# A nanobody on the surface of YajD

The surface this nanobody covers on YajD, a putative HNH nuclease from Oenococcus sicerae, has three parts: a recess lined with aromatic residues, a short helix rich in proline and leucine, and an acidic patch formed by neighboring loops. Every structure and binding effect described here is a computed estimate, and none has been measured.

Target sequence: MLNTQTDSRELHMCYEQGCHRLVPKGTDYCSLHAELHPQRQRDKYVDRHYNDQRKHTARIKFYHSKEWSTLRQAVLSRDNHLCQYCLARGDITVGNIVDHIVPALYDPLLAKDEHNLVTCCRLCHQHKTDWEYTYYFLDGHKTLNADAVEINDVSLLDKLINQTNLSAQN

Starting nanobody: QVQLQESGGGLVQAGGSLRLSCAASGTDISSYTVGWYRQAPGKERELVAGIRISGRPRYADSVKSRFTISRDNAKNTVYLQMNSLKPEDTAVYYCAAASSAEPFKRYWGQGTQVTVSS

Numbering runs sequentially along each chain, rather than by an antibody scheme. At the outset, the binder's CDR3 reaches the recess around target Phe62 and Tyr63, CDR1 rests on target Leu109, and CDR2 faces target Asp107 and Glu150. Each variant is built on, and compared with, the best design so far, called the baseline.

## CDR3 and the aromatic recess

The first variant, Ser99→Asp in CDR3, gives predicted parity in affinity. Both side chains only graze target Pro108, so the added charge seems to have little to act on. The baseline stays.

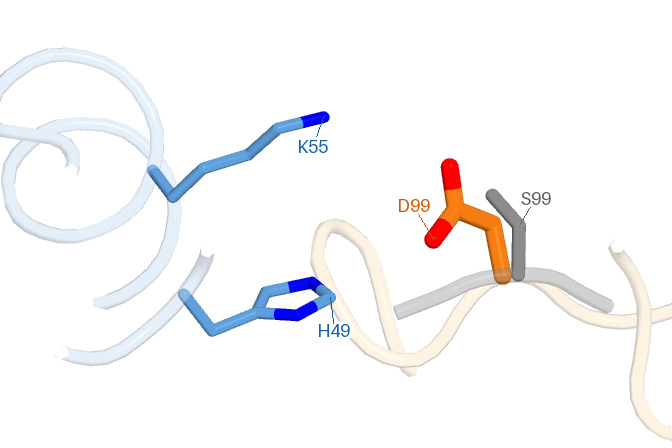
Ser99→Asp near target His49 and Lys55, with the old binder laid onto the new pose; the old side chain is gray, the new one orange and target residues blue. Dashes in these pictures mark polar contacts in a single prediction; the description keeps to bonds found in a majority of the models.

Taken alone, Phe104→Thr is expected to bind less tightly than the baseline. The binder's Phe104 lies against target Phe62, Tyr63, His100, Ala104, Ala111 and Lys112, and its backbone hydrogen-bonds to Lys112. With threonine there is no reliable pose, probably because a small polar side chain cannot replace the ring's broad nonpolar surface. Phenylalanine stays.

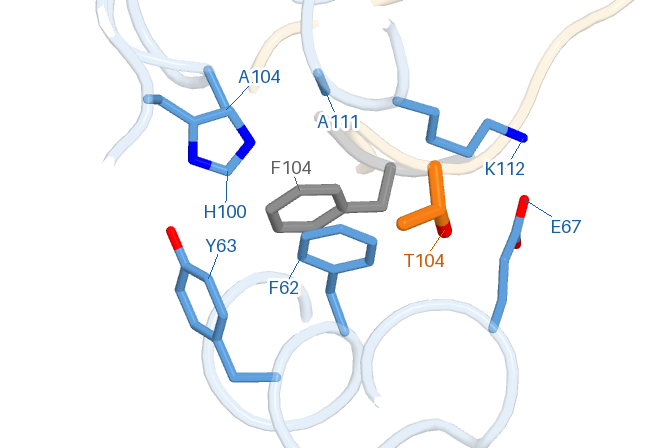
Phe104→Thr with target Phe62, Tyr63, His100 and Lys112.

Applied together, Val34→Met, Arg52→Met and Phe104→Leu are predicted to harm binding. Val34 in CDR1 hardly reaches target Leu109, but Arg52 in CDR2 forms a salt bridge with target Glu150. Losing that charge, the aromatic ring or both could explain why the model cannot place this variant with confidence. It is dropped.

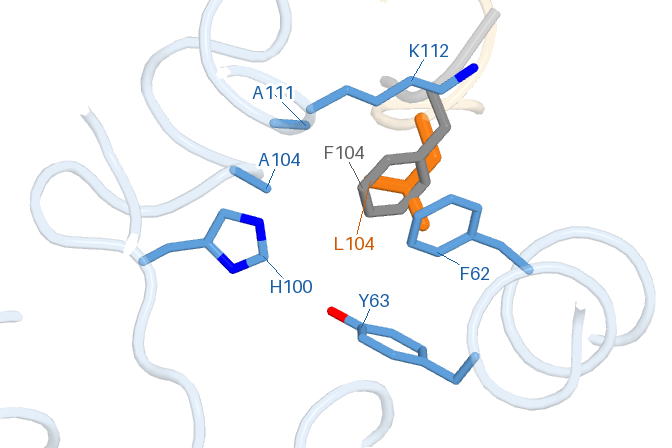
Phe104→Leu with target Phe62, Tyr63, Ala104 and Ala111.

Ser99→Val presumably leaves the binder on par with the baseline in predicted binding. Valine also just brushes target Pro108. Hydrogen bonds appear elsewhere, from binder Arg52 to target Tyr106 and from the binder's Ala101 backbone to target Arg59, but bring no evident benefit. Serine remains.

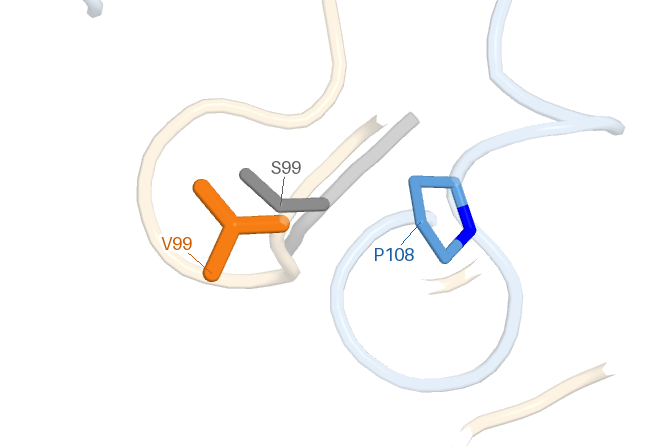
Ser99→Val beside target Pro108.

## Around the short helix

With Thr33→Ile and Arg58→Gly, the binder's predicted hold loosens. Thr33 in CDR1 sits against target Leu109, while Arg58 in CDR2 pairs with target Asp107 and Glu150 and leans on Leu110. The variant has no dependable pose. Isoleucine may crowd the helix, or glycine may leave a gap and loosen CDR2; neither is kept.

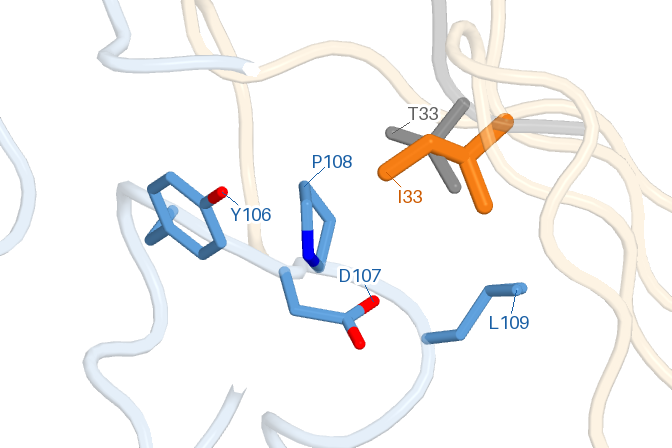
Thr33→Ile with target Tyr106, Asp107, Pro108 and Leu109.

The computed effect of Arg58→Lys with Arg106→Tyr is neutral. Lysine preserves the salt bridges but leaves target Leu110. Tyrosine, in CDR3, retains the hydrogen bond to the target's Pro108 backbone and adds contact with Lys112. With the polar contacts intact, little change seems reasonable, and the baseline stands.

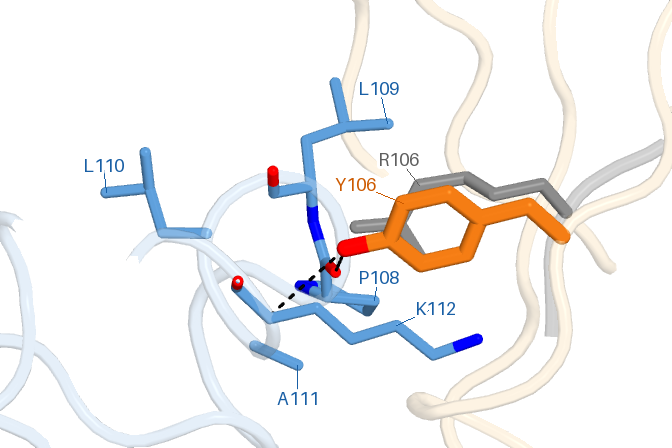
Arg106→Tyr with target Pro108, Leu109 and Lys112.

Ser100→Asn with Arg106→Gln, both in CDR3, yields a predicted gain in affinity. Asparagine settles against target Leu105, which serine scarcely reached, while glutamine gives up the hydrogen bond to Pro108 in this model. Closer packing may help, as may removing a positive charge near target Lys112, but the two cannot be separated. This becomes the baseline.

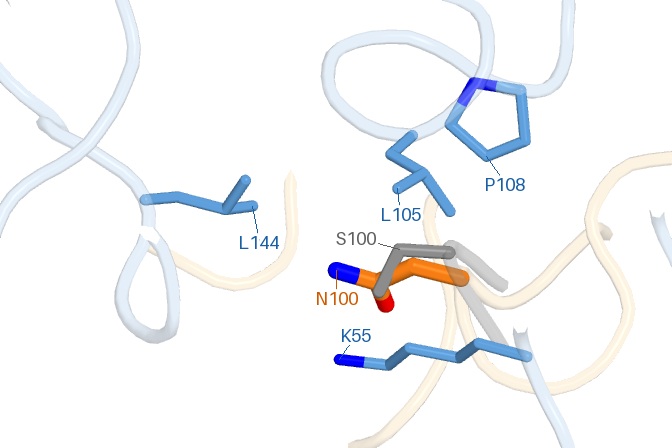
Ser100→Asn with target Lys55, Leu105, Pro108 and Leu144.

## CDR2 and the flanks of the site

On its own, Ile53→Thr in CDR2 is expected to bind far more tightly than the baseline. Neither residue makes steady contact with the target. Elsewhere, binder Tyr37 meets target Leu109, binder Ser54 leaves target Ala146, and binder Glu44 approaches the like-charged target Glu114. These shifts do not explain so large a gain; an effect on loop shape is one possibility. Thr53 is carried forward.

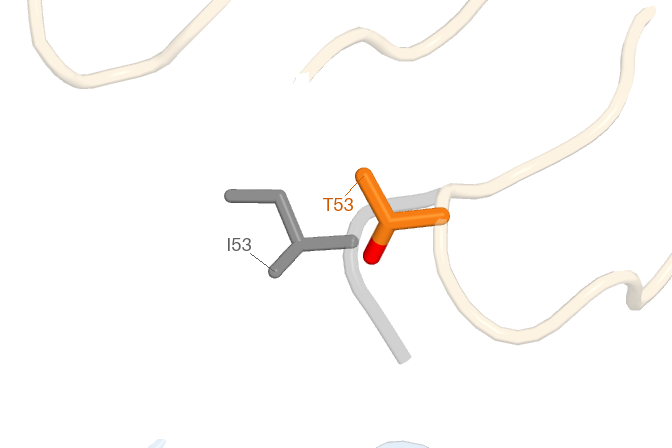
Ile53→Thr, with no target residue close enough to draw.

Thr33→Ala, Arg56→Gly and Phe104→Arg are together predicted to be severely detrimental. They shorten the side chain on target Leu109, remove the one that hydrogen-bonds to the backbone of target Ala146 and Asp147, and replace the ring in the recess with a charge. Any of these could contribute, and no convincing pose emerges. The baseline is retained.

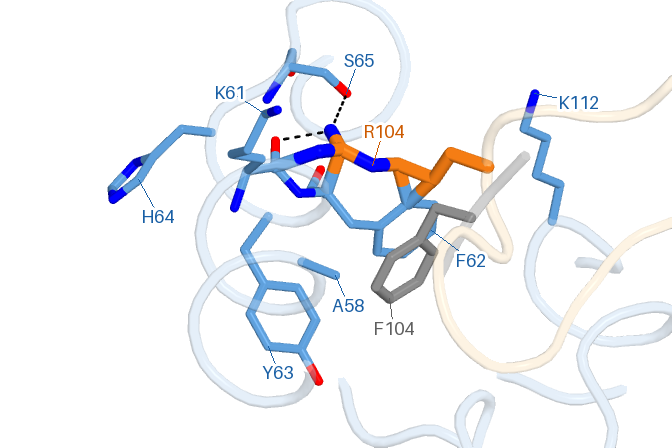
Phe104→Arg with target Phe62, Tyr63 and Lys112.

In predicted binding, Arg58→Phe with Asn100→Glu makes the binder far inferior to the baseline. Phenylalanine touches target Asp107 but cannot form arginine's salt bridges. Glutamate gains one with target Lys55, yet loses the packing and backbone hydrogen bond that Asn100 now makes with target Leu105. A new ion pair apparently cannot offset the other changes, and both mutations are discarded.

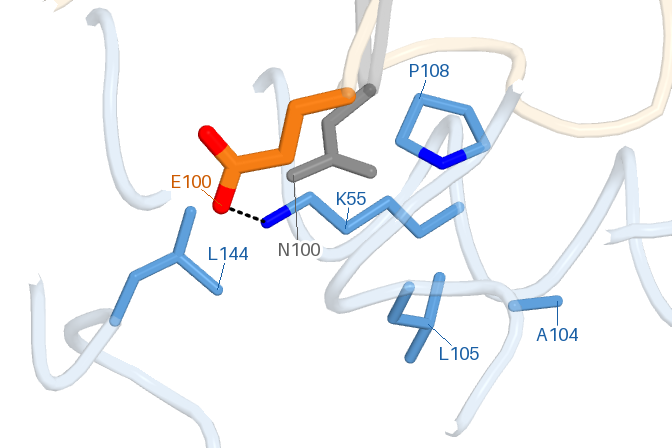
Asn100→Glu with target Lys55, Leu105 and Leu144.

## CDR3 and the basic rim

With Pro103→Arg and Gln106→Asn, the modelled hold weakens sharply. In the baseline, Pro103 rests on target Lys55 and Ala58, and Gln106 now hydrogen-bonds to the backbone of target Pro108 and Leu109. The variant's placement is uncertain. Arginine may be repelled by this basic stretch or free the loop from proline's constraint, and asparagine may be too short. Neither is adopted.

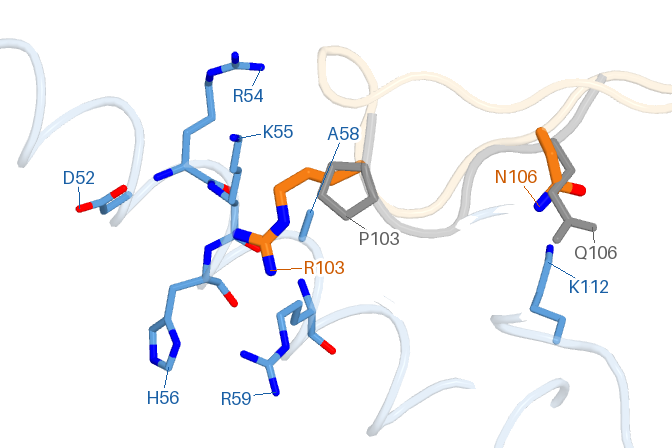
Gln106→Asn and Pro103→Arg, laid onto the earlier design's pose, with target Lys55, Ala58, Arg59 and Lys112.

The predicted effect of Arg56→Met with Phe104→Met is strongly unfavorable. Met56 cannot make arginine's hydrogen bonds and merely skims target Ala146 and Asp147. Met104 keeps the backbone bond to target Lys112 and contact with Phe62, but shifts toward Glu67, leaving Arg59, Tyr63 and Ala111. Both ends of the interface appear to suffer, so the baseline stays.

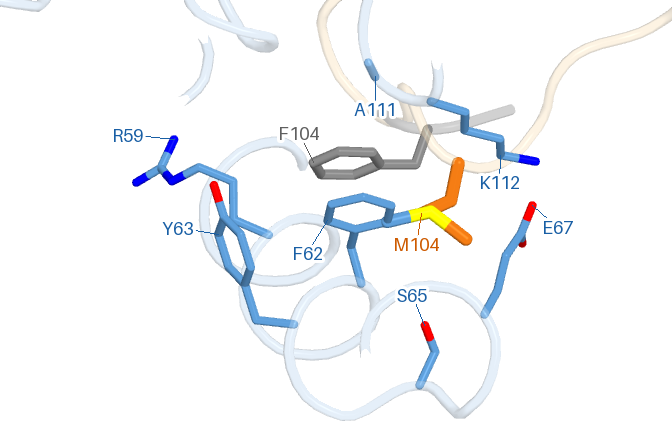
Phe104→Met with target Phe62, Tyr63, Glu67 and Lys112.

Thr33→Ser with Ala101→Asp brings a predicted affinity gain. Serine touches target Pro108 as well as Leu109, and aspartate forms a salt bridge with target Lys55, which alanine hardly reached. Binder Asn100 gains a hydrogen bond to the target's Tyr106 backbone, although binder Gln106 loses its bond to Leu109. Charge pairing and a closer fit are both plausible causes, and the pair enters the baseline.

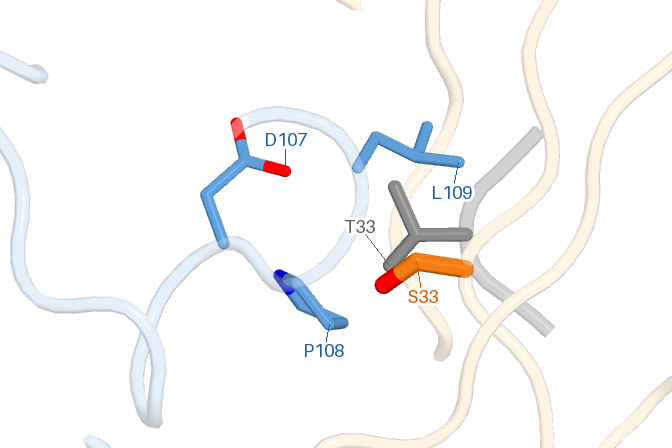
Thr33→Ser with target Asp107, Pro108 and Leu109.

## The acidic patch and the recess

The variant with Arg52→Lys, Arg58→Lys and Ala96→Ile is expected to bind more tightly than the baseline. Lys52 keeps the salt bridge to target Glu150 and hydrogen-bonds to the Tyr106 backbone; Lys58 still pairs with Asp107 and Glu150. Ile96 in CDR3 packs against target Leu109, almost beyond alanine's reach, and binder Glu102 now meets target Lys55. Added nonpolar contact with the charges preserved is a plausible reason, though no mutation is isolated. All three are kept.

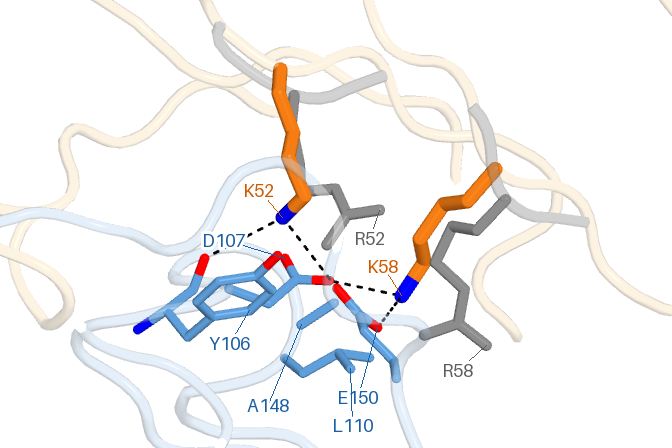
Arg52→Lys and Arg58→Lys with target Tyr106, Asp107 and Glu150.

Applied to this binder, Lys58→Arg, Ala97→Met and Ser99→Arg are predicted to be neutral. Arg58 pairs with target Glu150 but no longer Asp107. Met97 in CDR3 is as marginal to target Leu109 as alanine, and Arg99 brings a like charge near target Lys55 without apparent net cost. The baseline is unchanged.

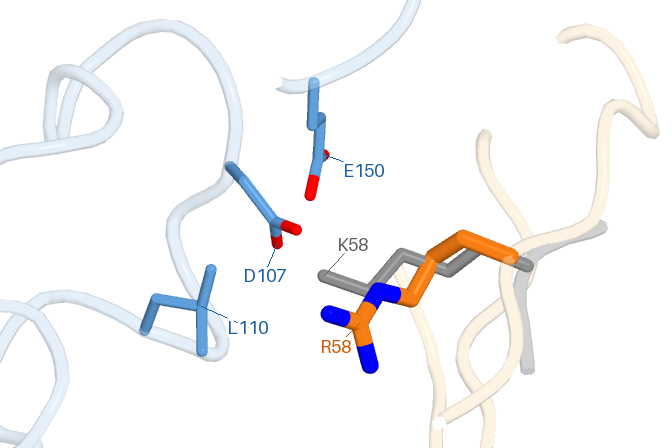
Lys58→Arg with target Asp107, Leu110 and Glu150.

Val34→Ile with Phe104→Arg presumably leaves predicted binding far below the baseline's. Position 34 still only grazes target Leu109. Arg104 keeps the backbone bond to target Lys112 but trades the ring's extensive packing for contact with Trp68, and binder Asp101 loses its salt bridge to target Lys55. The vacated recess is the likelier cause. The variant is set aside.

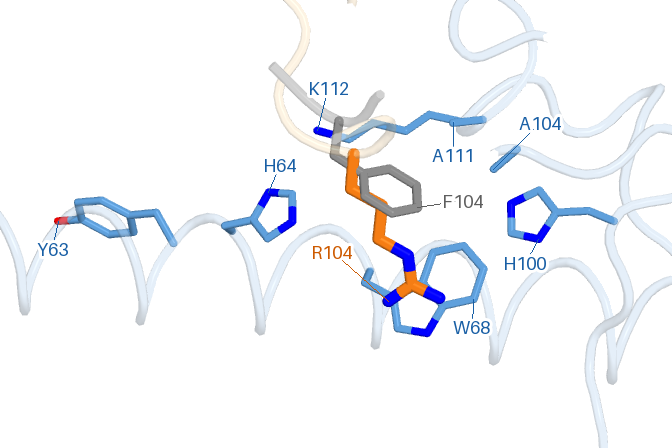
Phe104→Arg with target Tyr63, Trp68, His100 and Lys112.

With Lys52→Val and Phe104→Met, the computed hold slackens. Valine touches target Asp107 but forfeits the Glu150 salt bridge and the Tyr106 hydrogen bond. Methionine reaches target Phe62, Tyr63, Ala111 and Lys112 while missing Arg59, His100 and Ala104, suggesting that it only partly fills the recess. Either change could be responsible, and neither is retained.

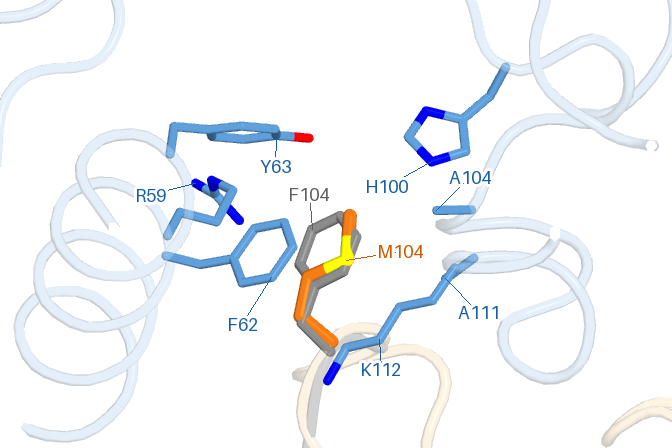
Phe104→Met with target Arg59, Phe62, Tyr63 and His100.

The modelled effect of Lys58→Leu is neutral. Leucine still lies against target Glu150, but the salt bridges vanish, as do the contacts of binder Asp101 with target Arg59 and binder Glu102 with target Lys55. The charge at 58 therefore seems dispensable in this design. Lysine stays.

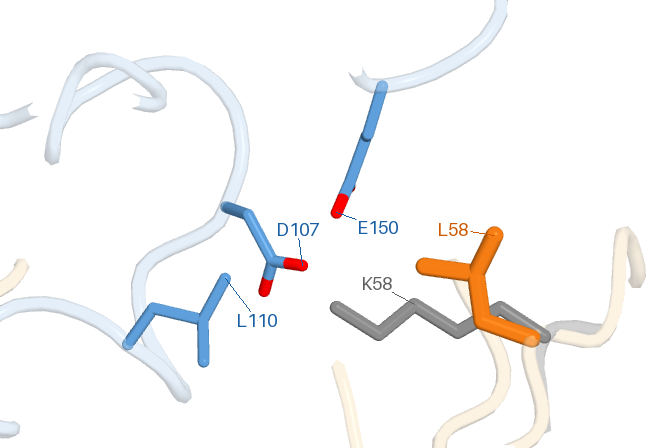
Lys58→Leu with target Asp107, Leu110 and Glu150.

## The whole interface

The best design carries Thr33→Ser, Arg52→Lys, Ile53→Thr, Arg58→Lys, Ala96→Ile, Ser100→Asn, Ala101→Asp and Arg106→Gln. It is predicted to bind far better than the starting nanobody, with a confidently modelled interface that includes framework residues Tyr37, Glu44 and Leu47.

Final nanobody: QVQLQESGGGLVQAGGSLRLSCAASGTDISSYSVGWYRQAPGKERELVAGIKTSGRPKYADSVKSRFTISRDNAKNTVYLQMNSLKPEDTAVYYCIAASNDEPFKQYWGQGTQVTVSS

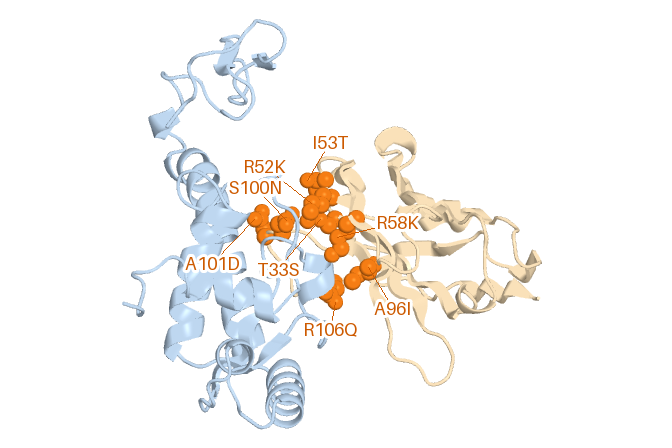
The final complex, with the target pale blue, the binder pale orange and side chains that differ from the start as orange spheres.

The predictions favor phenylalanine at binder position 104, filling the recess by target Phe62 and Tyr63. Every variant replacing it fares worse, although only threonine is tested alone. Against target Pro108 and Leu109, they favor small Ser33 alongside nonpolar Ile96, with Gln106 bonding to the backbone. The rest of CDR3 suits Asn100 on the Leu105 and Tyr106 backbone, acidic Asp101 facing Lys55, and proline at 103. These preferences come from combined mutations and are less certain.

In CDR2, the predictions favor a positive side chain at 52 for target Glu150, arginine at 56 for the Ala146 backbone, and threonine at 53, which brings a large gain without steady contact. Position 58 accepts lysine, arginine or leucine, and position 99 is also tolerant. The changes to avoid are those that take the ring from 104 and, more tentatively, those that strip the polar contacts from 52 or 56, put glycine or phenylalanine at 58, or replace Asn100 or Pro103 with a long charged side chain.